Designing a nanobody against VapI

The target is VapI from Micrococcales, annotated as the antidote protein of a plasmid maintenance system.

Target sequence: MPNRNGSTLLDRTVAGEVRAEIARHRDVSVSHIAEALDIRRATLSARLNGHVPFSPSLLSDVAQLLGTSASALTARAEALIANSDRASA

The binder is a nanobody, numbered sequentially along its chain rather than by an antibody scheme.

Starting design: EVQLVESGGGQVETGGSLRLSCQASGSVSGISMMAWFRQRPGKEREFVATILFLSGRKTYGSSVKGRFTISRDNAKSTVYLQMNSLKPEDTAVYYCYANTPRGQSWGQGTQVTVSS

Co-folded model of the target and the binder:
Amino acid sequence: MPNRNGSTLLDRTVAGEVRAEIARHRDVSVSHIAEALDIRRATLSARLNGHVPFSPSLLSDVAQLLGTSASALTARAEALIANSDRASA
Amino acid sequence: EVQLVESGGGQVETGGSLRLSCQASGSVSGISMMAWFRQRPGKEREFVATILFLSGRKTYGSSVKGRFTISRDNAKSTVYLQMNSLKPEDTAVYYCYANTPRGQSWGQGTQVTVSS
């Protein structure tokens, strides 16, 4: 179930994995990604902070810039959620 | 591992054209994007153009938009930068860049010199 702003736990966890991936790239910033995709920095930041879900196309474009794929990031997010459920159970 | 080799640099007069090539070799099937950057004398490295392999989306730095075109030959694992209407301000070392799940790769650079 999404929260009030339309973001689900998965959406927010995907945003977290994108942030983690950006942090692994010493030379890449949010501003660099926004420039390379010709979008406003604020548009990208809203997705990274979990306020707005990534669309599949935007997630794919960002993932490609980071050397990975939307499927890989989504799979990582799903694994984190599954692991958290086991730990709290 | 991916190795990148740039070619096509050289000297050209203002208003002229050059085409840069970047050939990728090694583990090329994992490449998700390629890009061109440049470093002008006394300046930091700056973004020039990007092509995303899945969507085919192309984007350009503001100083080159309308004059430069990035393109890709998937059969040869090669990306090109067509540079038209060159200006002295385009004088720089141009670097090819690629990203894969195993990491990022940079070429060694090719010099472009635009004379008046």

The site spans two helical stretches of the target, E35 to L37 and S60 to L66, and neighboring loop residues such as H25, D27, D38 and G67. The nanobody meets it with its binding loops, CDR1 to CDR3, and part of its framework. Nothing here has been made or measured, so every structure and binding effect is a prediction. Mutations are always in the binder, and each variant is built on and compared with the best design so far.

What does R57->Q do in CDR2? Predicted affinity decreases. Arginine forms a salt bridge with the target's D61, lies against L37 and hydrogen-bonds to its backbone. Shorter, neutral glutamine hardly reaches either, and the binder's S55 also loses its hydrogen bond to D61. New contacts with the target's L66 and D27 apparently do not compensate.

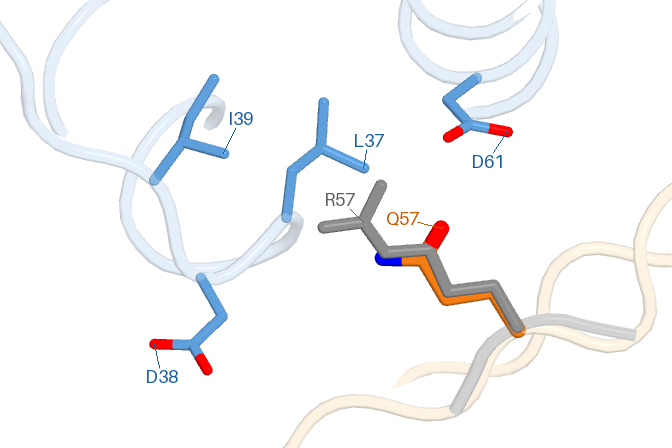
R57->Q near target L37 and D61, with the old side chain gray, the new one orange and target residues blue. Each close-up shows one of several predicted models, with close polar atoms joined by dashes; the text goes by what most predictions agree on, which may be fewer bonds.

How does P101->F in CDR3 fare? It lowers predicted affinity. Proline only grazes the target's G67, whereas phenylalanine, which has a free backbone NH, forms a backbone hydrogen bond with it. However, the binder's S55 lets go of D61, which may offset the gain.

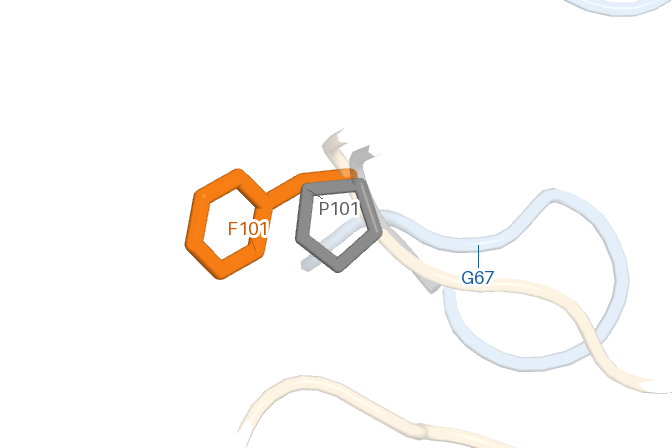
P101->F beside target G67.

What about F53->L + R57->L + T59->R in CDR2, with N99->W in CDR3? Predicted affinity decreases sharply, and no reliable complex emerges. The original residues hydrogen-bond to the target's Q64, L37, A36 and L65, respectively. Lost bonds and added bulk are plausible causes, but no single mutation can be blamed.

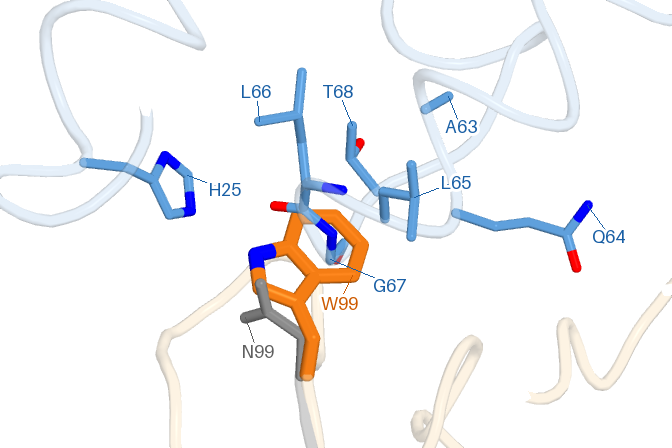
N99->W laid onto the earlier design's pose, near target H25, L65 and G67.

What follows from S32->N + M33->G in CDR1 and T50->V + S55->D in CDR2? Predicted affinity falls. N32 trades a hydrogen bond to the target's Q64 backbone for one to T68, and glycine gives up methionine's packing against Q64 and L65. V50 settles against A36, but D55 loses the bond to D61, whose charge may repel it. The binder's R57 and T59 also slip off L37.

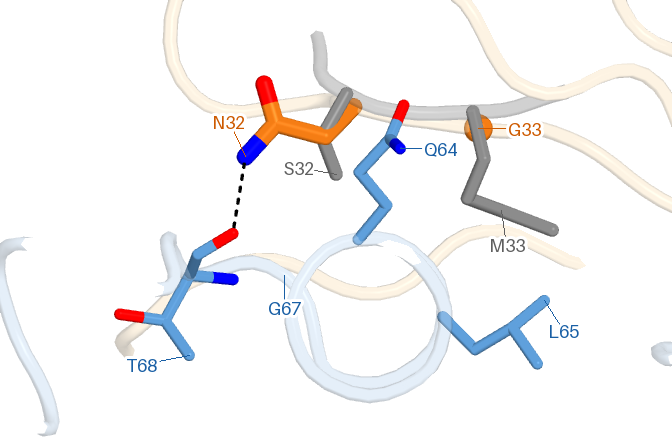
S32->N + M33->G near target Q64, L65, G67 and T68.

Does L54->N in CDR2 change anything? Yes, predicted affinity decreases. Both residues rest against the target's Q64 and hydrogen-bond to it through their backbone, so the contacts do not explain the difference.

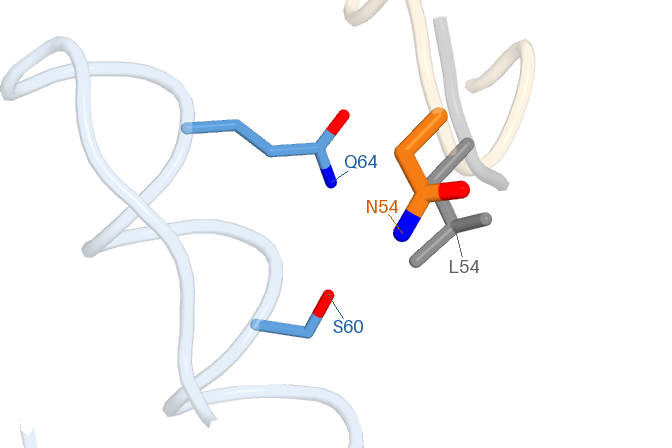
L54->N beside target S60 and Q64.

What comes of T100->S in CDR3? Predicted affinity increases, and this becomes the best design so far. Either residue merely brushes the target's G67. Removing a methyl group may ease the loop's shape, but no new contact accounts for the gain.

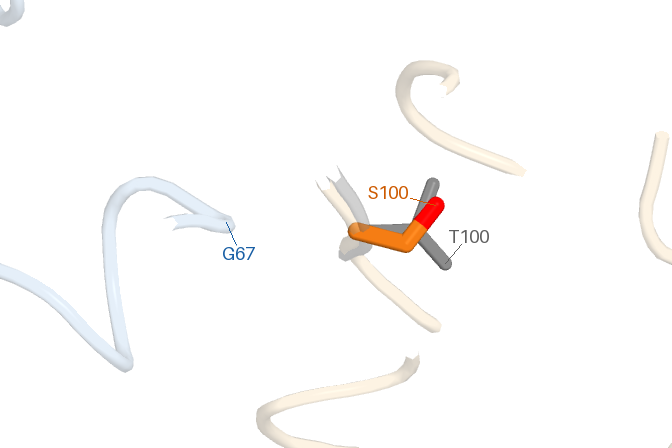
T100->S beside target G67.

How does CDR2 take L52->M + L54->M + S55->R + R57->E? Predicted affinity drops steeply, with no dependable binding position. L52 normally nestles against the target's D61, Q64 and L65, while S55 and R57 both engage D61. Glutamate at 57 could turn attraction into repulsion, though its effect is not isolated.

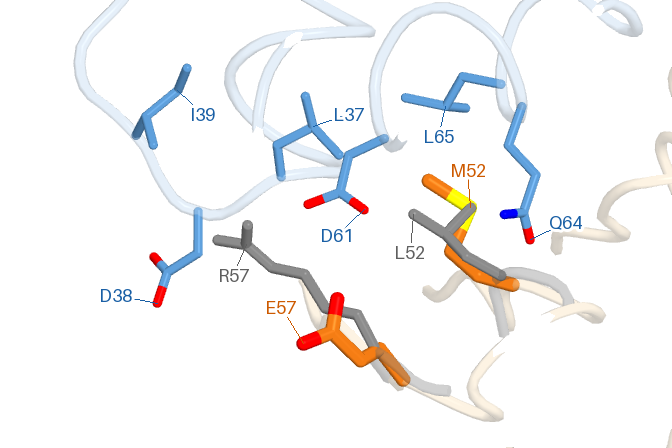
L52->M + R57->E near target L37, D61, Q64 and L65.

And S32->T + M34->V in CDR1, with P101->Y + R102->L in CDR3? Predicted affinity rises, and all four are carried forward. T32 keeps serine's contacts with the target's Q64 and G67, while positions 34 and 102 make no lasting contact. Y101 adds a backbone hydrogen bond to G67, and the binder's Q104 now bonds to H25. F101 made the same G67 bond without improving the design, so that bond alone is an unlikely explanation.

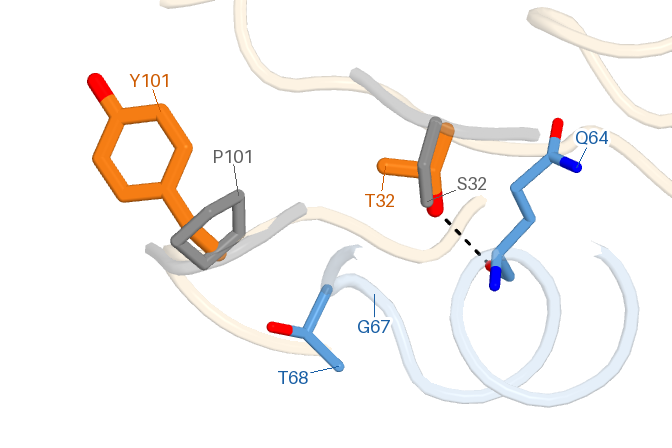
S32->T + P101->Y near target Q64, G67 and T68.

What happens with L52->Q in CDR2 + N99->S in CDR3? A large decrease in predicted affinity follows, and the binder cannot be placed with confidence. Glutamine puts a polar group where leucine met the target's L65. Serine may be too short to replace N99, which by now hydrogen-bonds to both H25 and the L65 backbone.

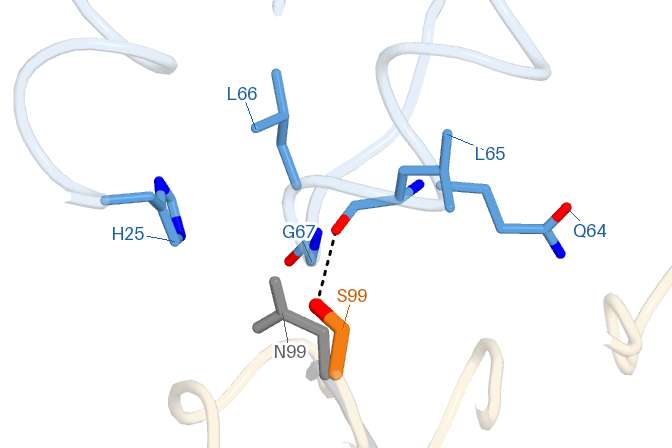
N99->S near target H25, L65, L66 and G67.

Where does T59->S in CDR2 lead? Predicted affinity decreases. Serine preserves the hydrogen bond to the target's A36 backbone but loses threonine's packing against L37 and D38. The methyl group seems to matter alongside the hydroxyl.

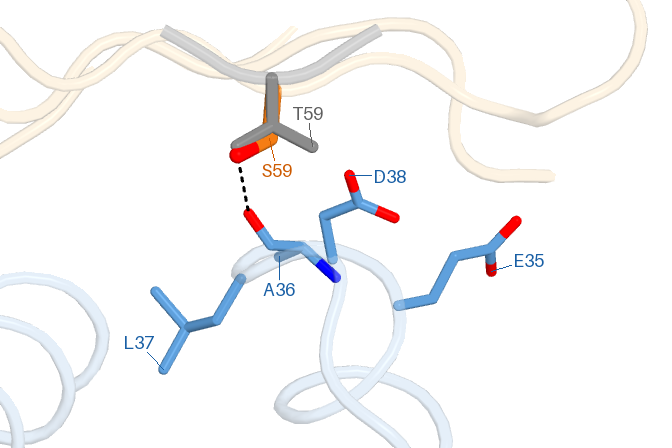
T59->S near target A36, L37 and D38.

What does L52->N in CDR2 do by itself? Predicted affinity decreases greatly, and no convincing complex forms. Asparagine is close to leucine in size but polar. This suggests that the patch formed by the target's D61, Q64 and L65 favors a nonpolar partner here.

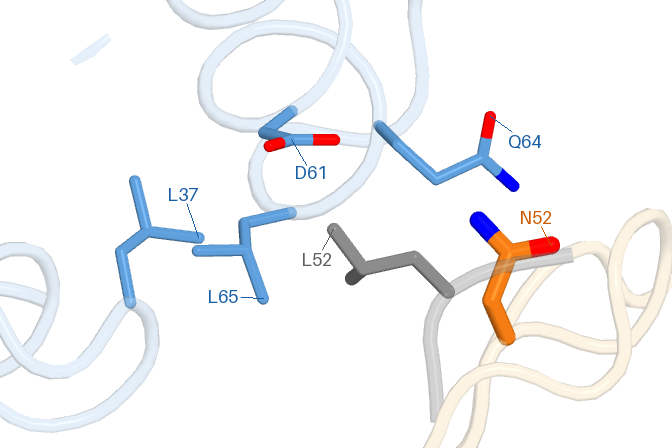
L52->N near target D61, Q64 and L65.

How about G56->N in CDR2 + Q104->P in CDR3? The pair increases predicted affinity and is kept. Position 56 has no stable target contact before or after, and proline gives up glutamine's hydrogen bond and packing with the target's H25. Both mutations could restrict loop flexibility, but the contacts leave the gain unexplained.

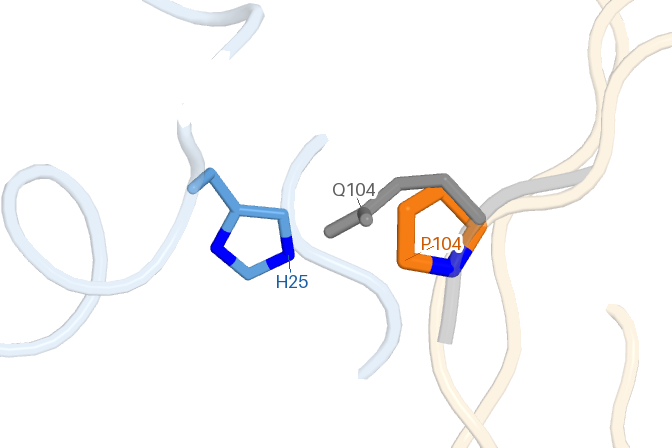
Q104->P near target H25.

What is the effect of T50->Q + L52->S + F53->L + S55->I in CDR2? Predicted affinity falls heavily, leaving no trustworthy arrangement. Small, polar serine is unlikely to replace leucine against the target's L65, and isoleucine cannot make S55's side-chain bond to D61. Glutamine may also crowd A36, where T50 sat.

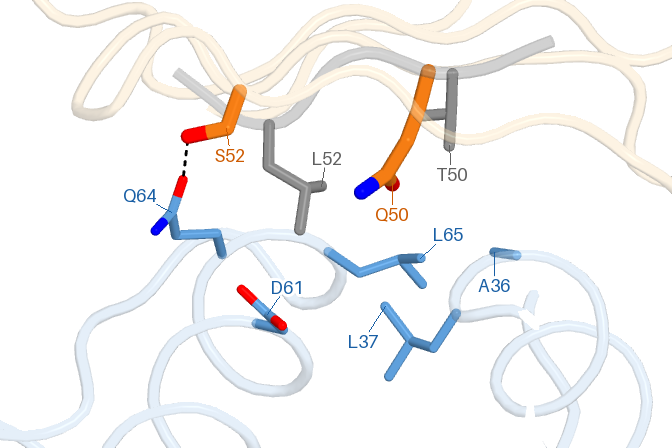
L52->S + T50->Q near target A36, D61, Q64 and L65.

What do F53->Y in CDR2 + N99->V in CDR3 bring? They decrease predicted affinity. Tyrosine keeps the backbone bond to the target's Q64. Valine still lies against L66 and G67 but lacks asparagine's amide, so the hydrogen bonds to H25 and L65 vanish. That is the likelier cause, although the mutations are not separated.

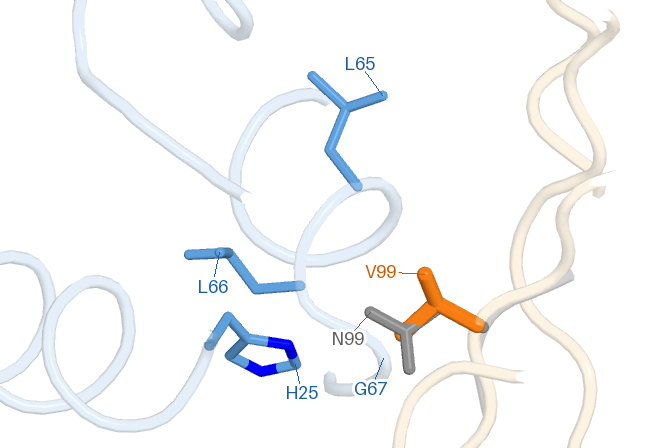
N99->V near target H25, L65, L66 and G67.

How do T50->F + L52->K + S55->D in CDR2 work with S100->L in CDR3? Predicted affinity is much lower. F50 reaches the target's L37 as well as A36, and K52 forms a salt bridge with D61, but leucine's packing is gone. D55 loses its hold on D61, and L100 still only skims G67. The binder shifts, pulling its T32 off the Q64 backbone and G67.

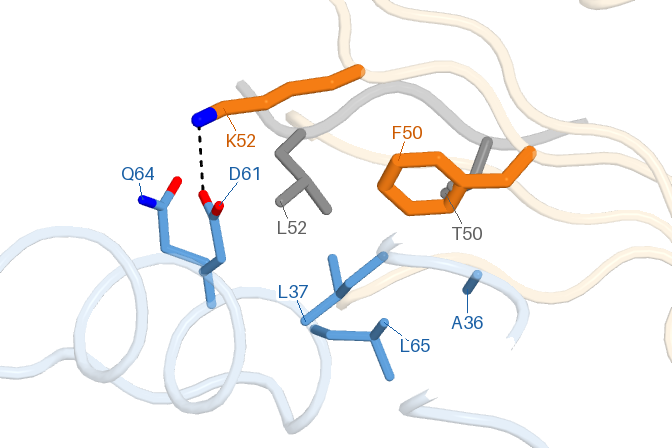
L52->K + T50->F near target A36, L37, D61 and L65.

What does R57->K in CDR2 change? Predicted affinity stays about the same, and arginine is retained. Lysine still lies against the target's L37, but both the hydrogen bond and the D61 salt bridge disappear. Since glutamine fared worse, length and positive charge may matter more than those particular bonds.

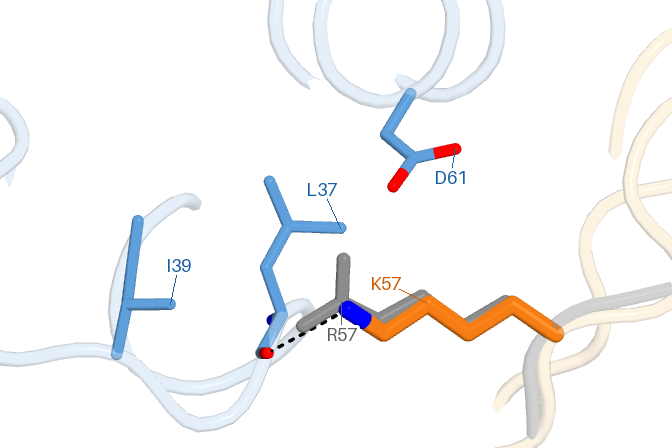
R57->K near target L37, I39 and D61.

What results from L52->H + S55->N + T59->I in CDR2, with Y101->R in CDR3? Predicted affinity decreases markedly. Histidine touches the same target residues as leucine but is more polar. N55 loses the hydrogen bond to D61, and I59 the one to A36. R101 keeps the G67 bond but leaves T68, and the binder's framework K65 loses its salt bridge with D38. These losses may add up.

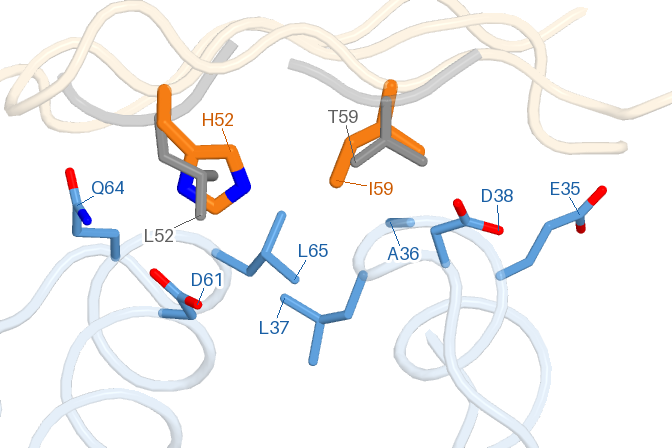
T59->I + L52->H near target A36, D38, D61 and L65.

And V34->T + L54->I + R57->K + P104->R, spread across all three loops? Predicted affinity decreases. T34 stays clear of the target, I54 keeps leucine's contacts with the target's Q64, and R104 gains packing on H25 and a salt bridge with D27. K57 again loses arginine's bonds, but it was neutral alone, so the other mutations or their combination probably carry a cost that the contacts do not reveal.

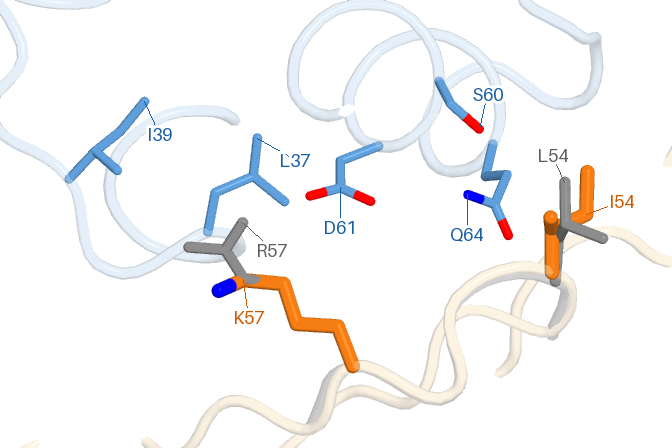
R57->K + L54->I near target L37, D61 and Q64.

The best design overall carries S32->T + M34->V + G56->N + T100->S + P101->Y + R102->L + Q104->P. Its predicted affinity is far higher than that of the start, and its interface is modelled with confidence.

Final design: EVQLVESGGGQVETGGSLRLSCQASGSVSGITMVAWFRQRPGKEREFVATILFLSNRKTYGSSVKGRFTISRDNAKSTVYLQMNSLKPEDTAVYYCYANSYLGPSWGQGTQVTVSS

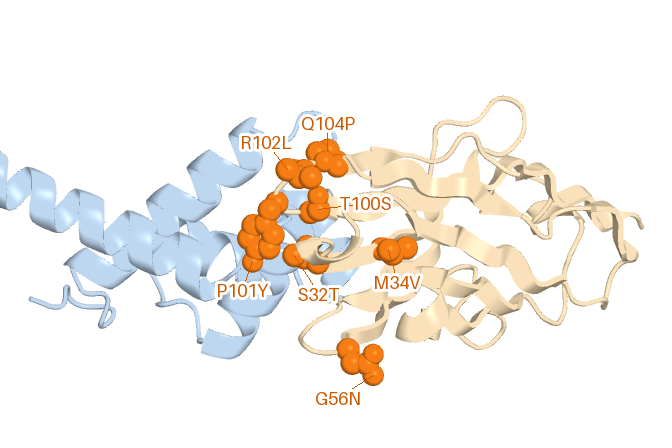
The final complex, with the target pale blue, the binder pale orange and side chains that differ from the start as orange spheres.

The predictions favor a binder that covers the target's D61, Q64 and L65 with leucine at 52, flanked by M33 and L54, while T32 and the backbone of 53 and 54 hydrogen-bond to Q64. They favor a small hydroxyl at 55 facing D61, a long, positive side chain at 57 along L37, and threonine at 59 to both bond and pack around A36. Framework F47 and K65 complete that edge against the target's E35, A36 and D38. In CDR3, they favor an amide at 99 linking H25 and L65, serine at 100 and, as part of a combination, tyrosine at 101 along G67 and T68.

The predictions disfavor replacing L52, especially with a polar residue, since every variant that changes it fares far worse. They also argue against acidic side chains near the target's D61 and against giving up the hydrogen bonds of the binder's T59 and N99. An added salt bridge does not guarantee a higher predicted affinity, and changes with little direct target contact can still raise it.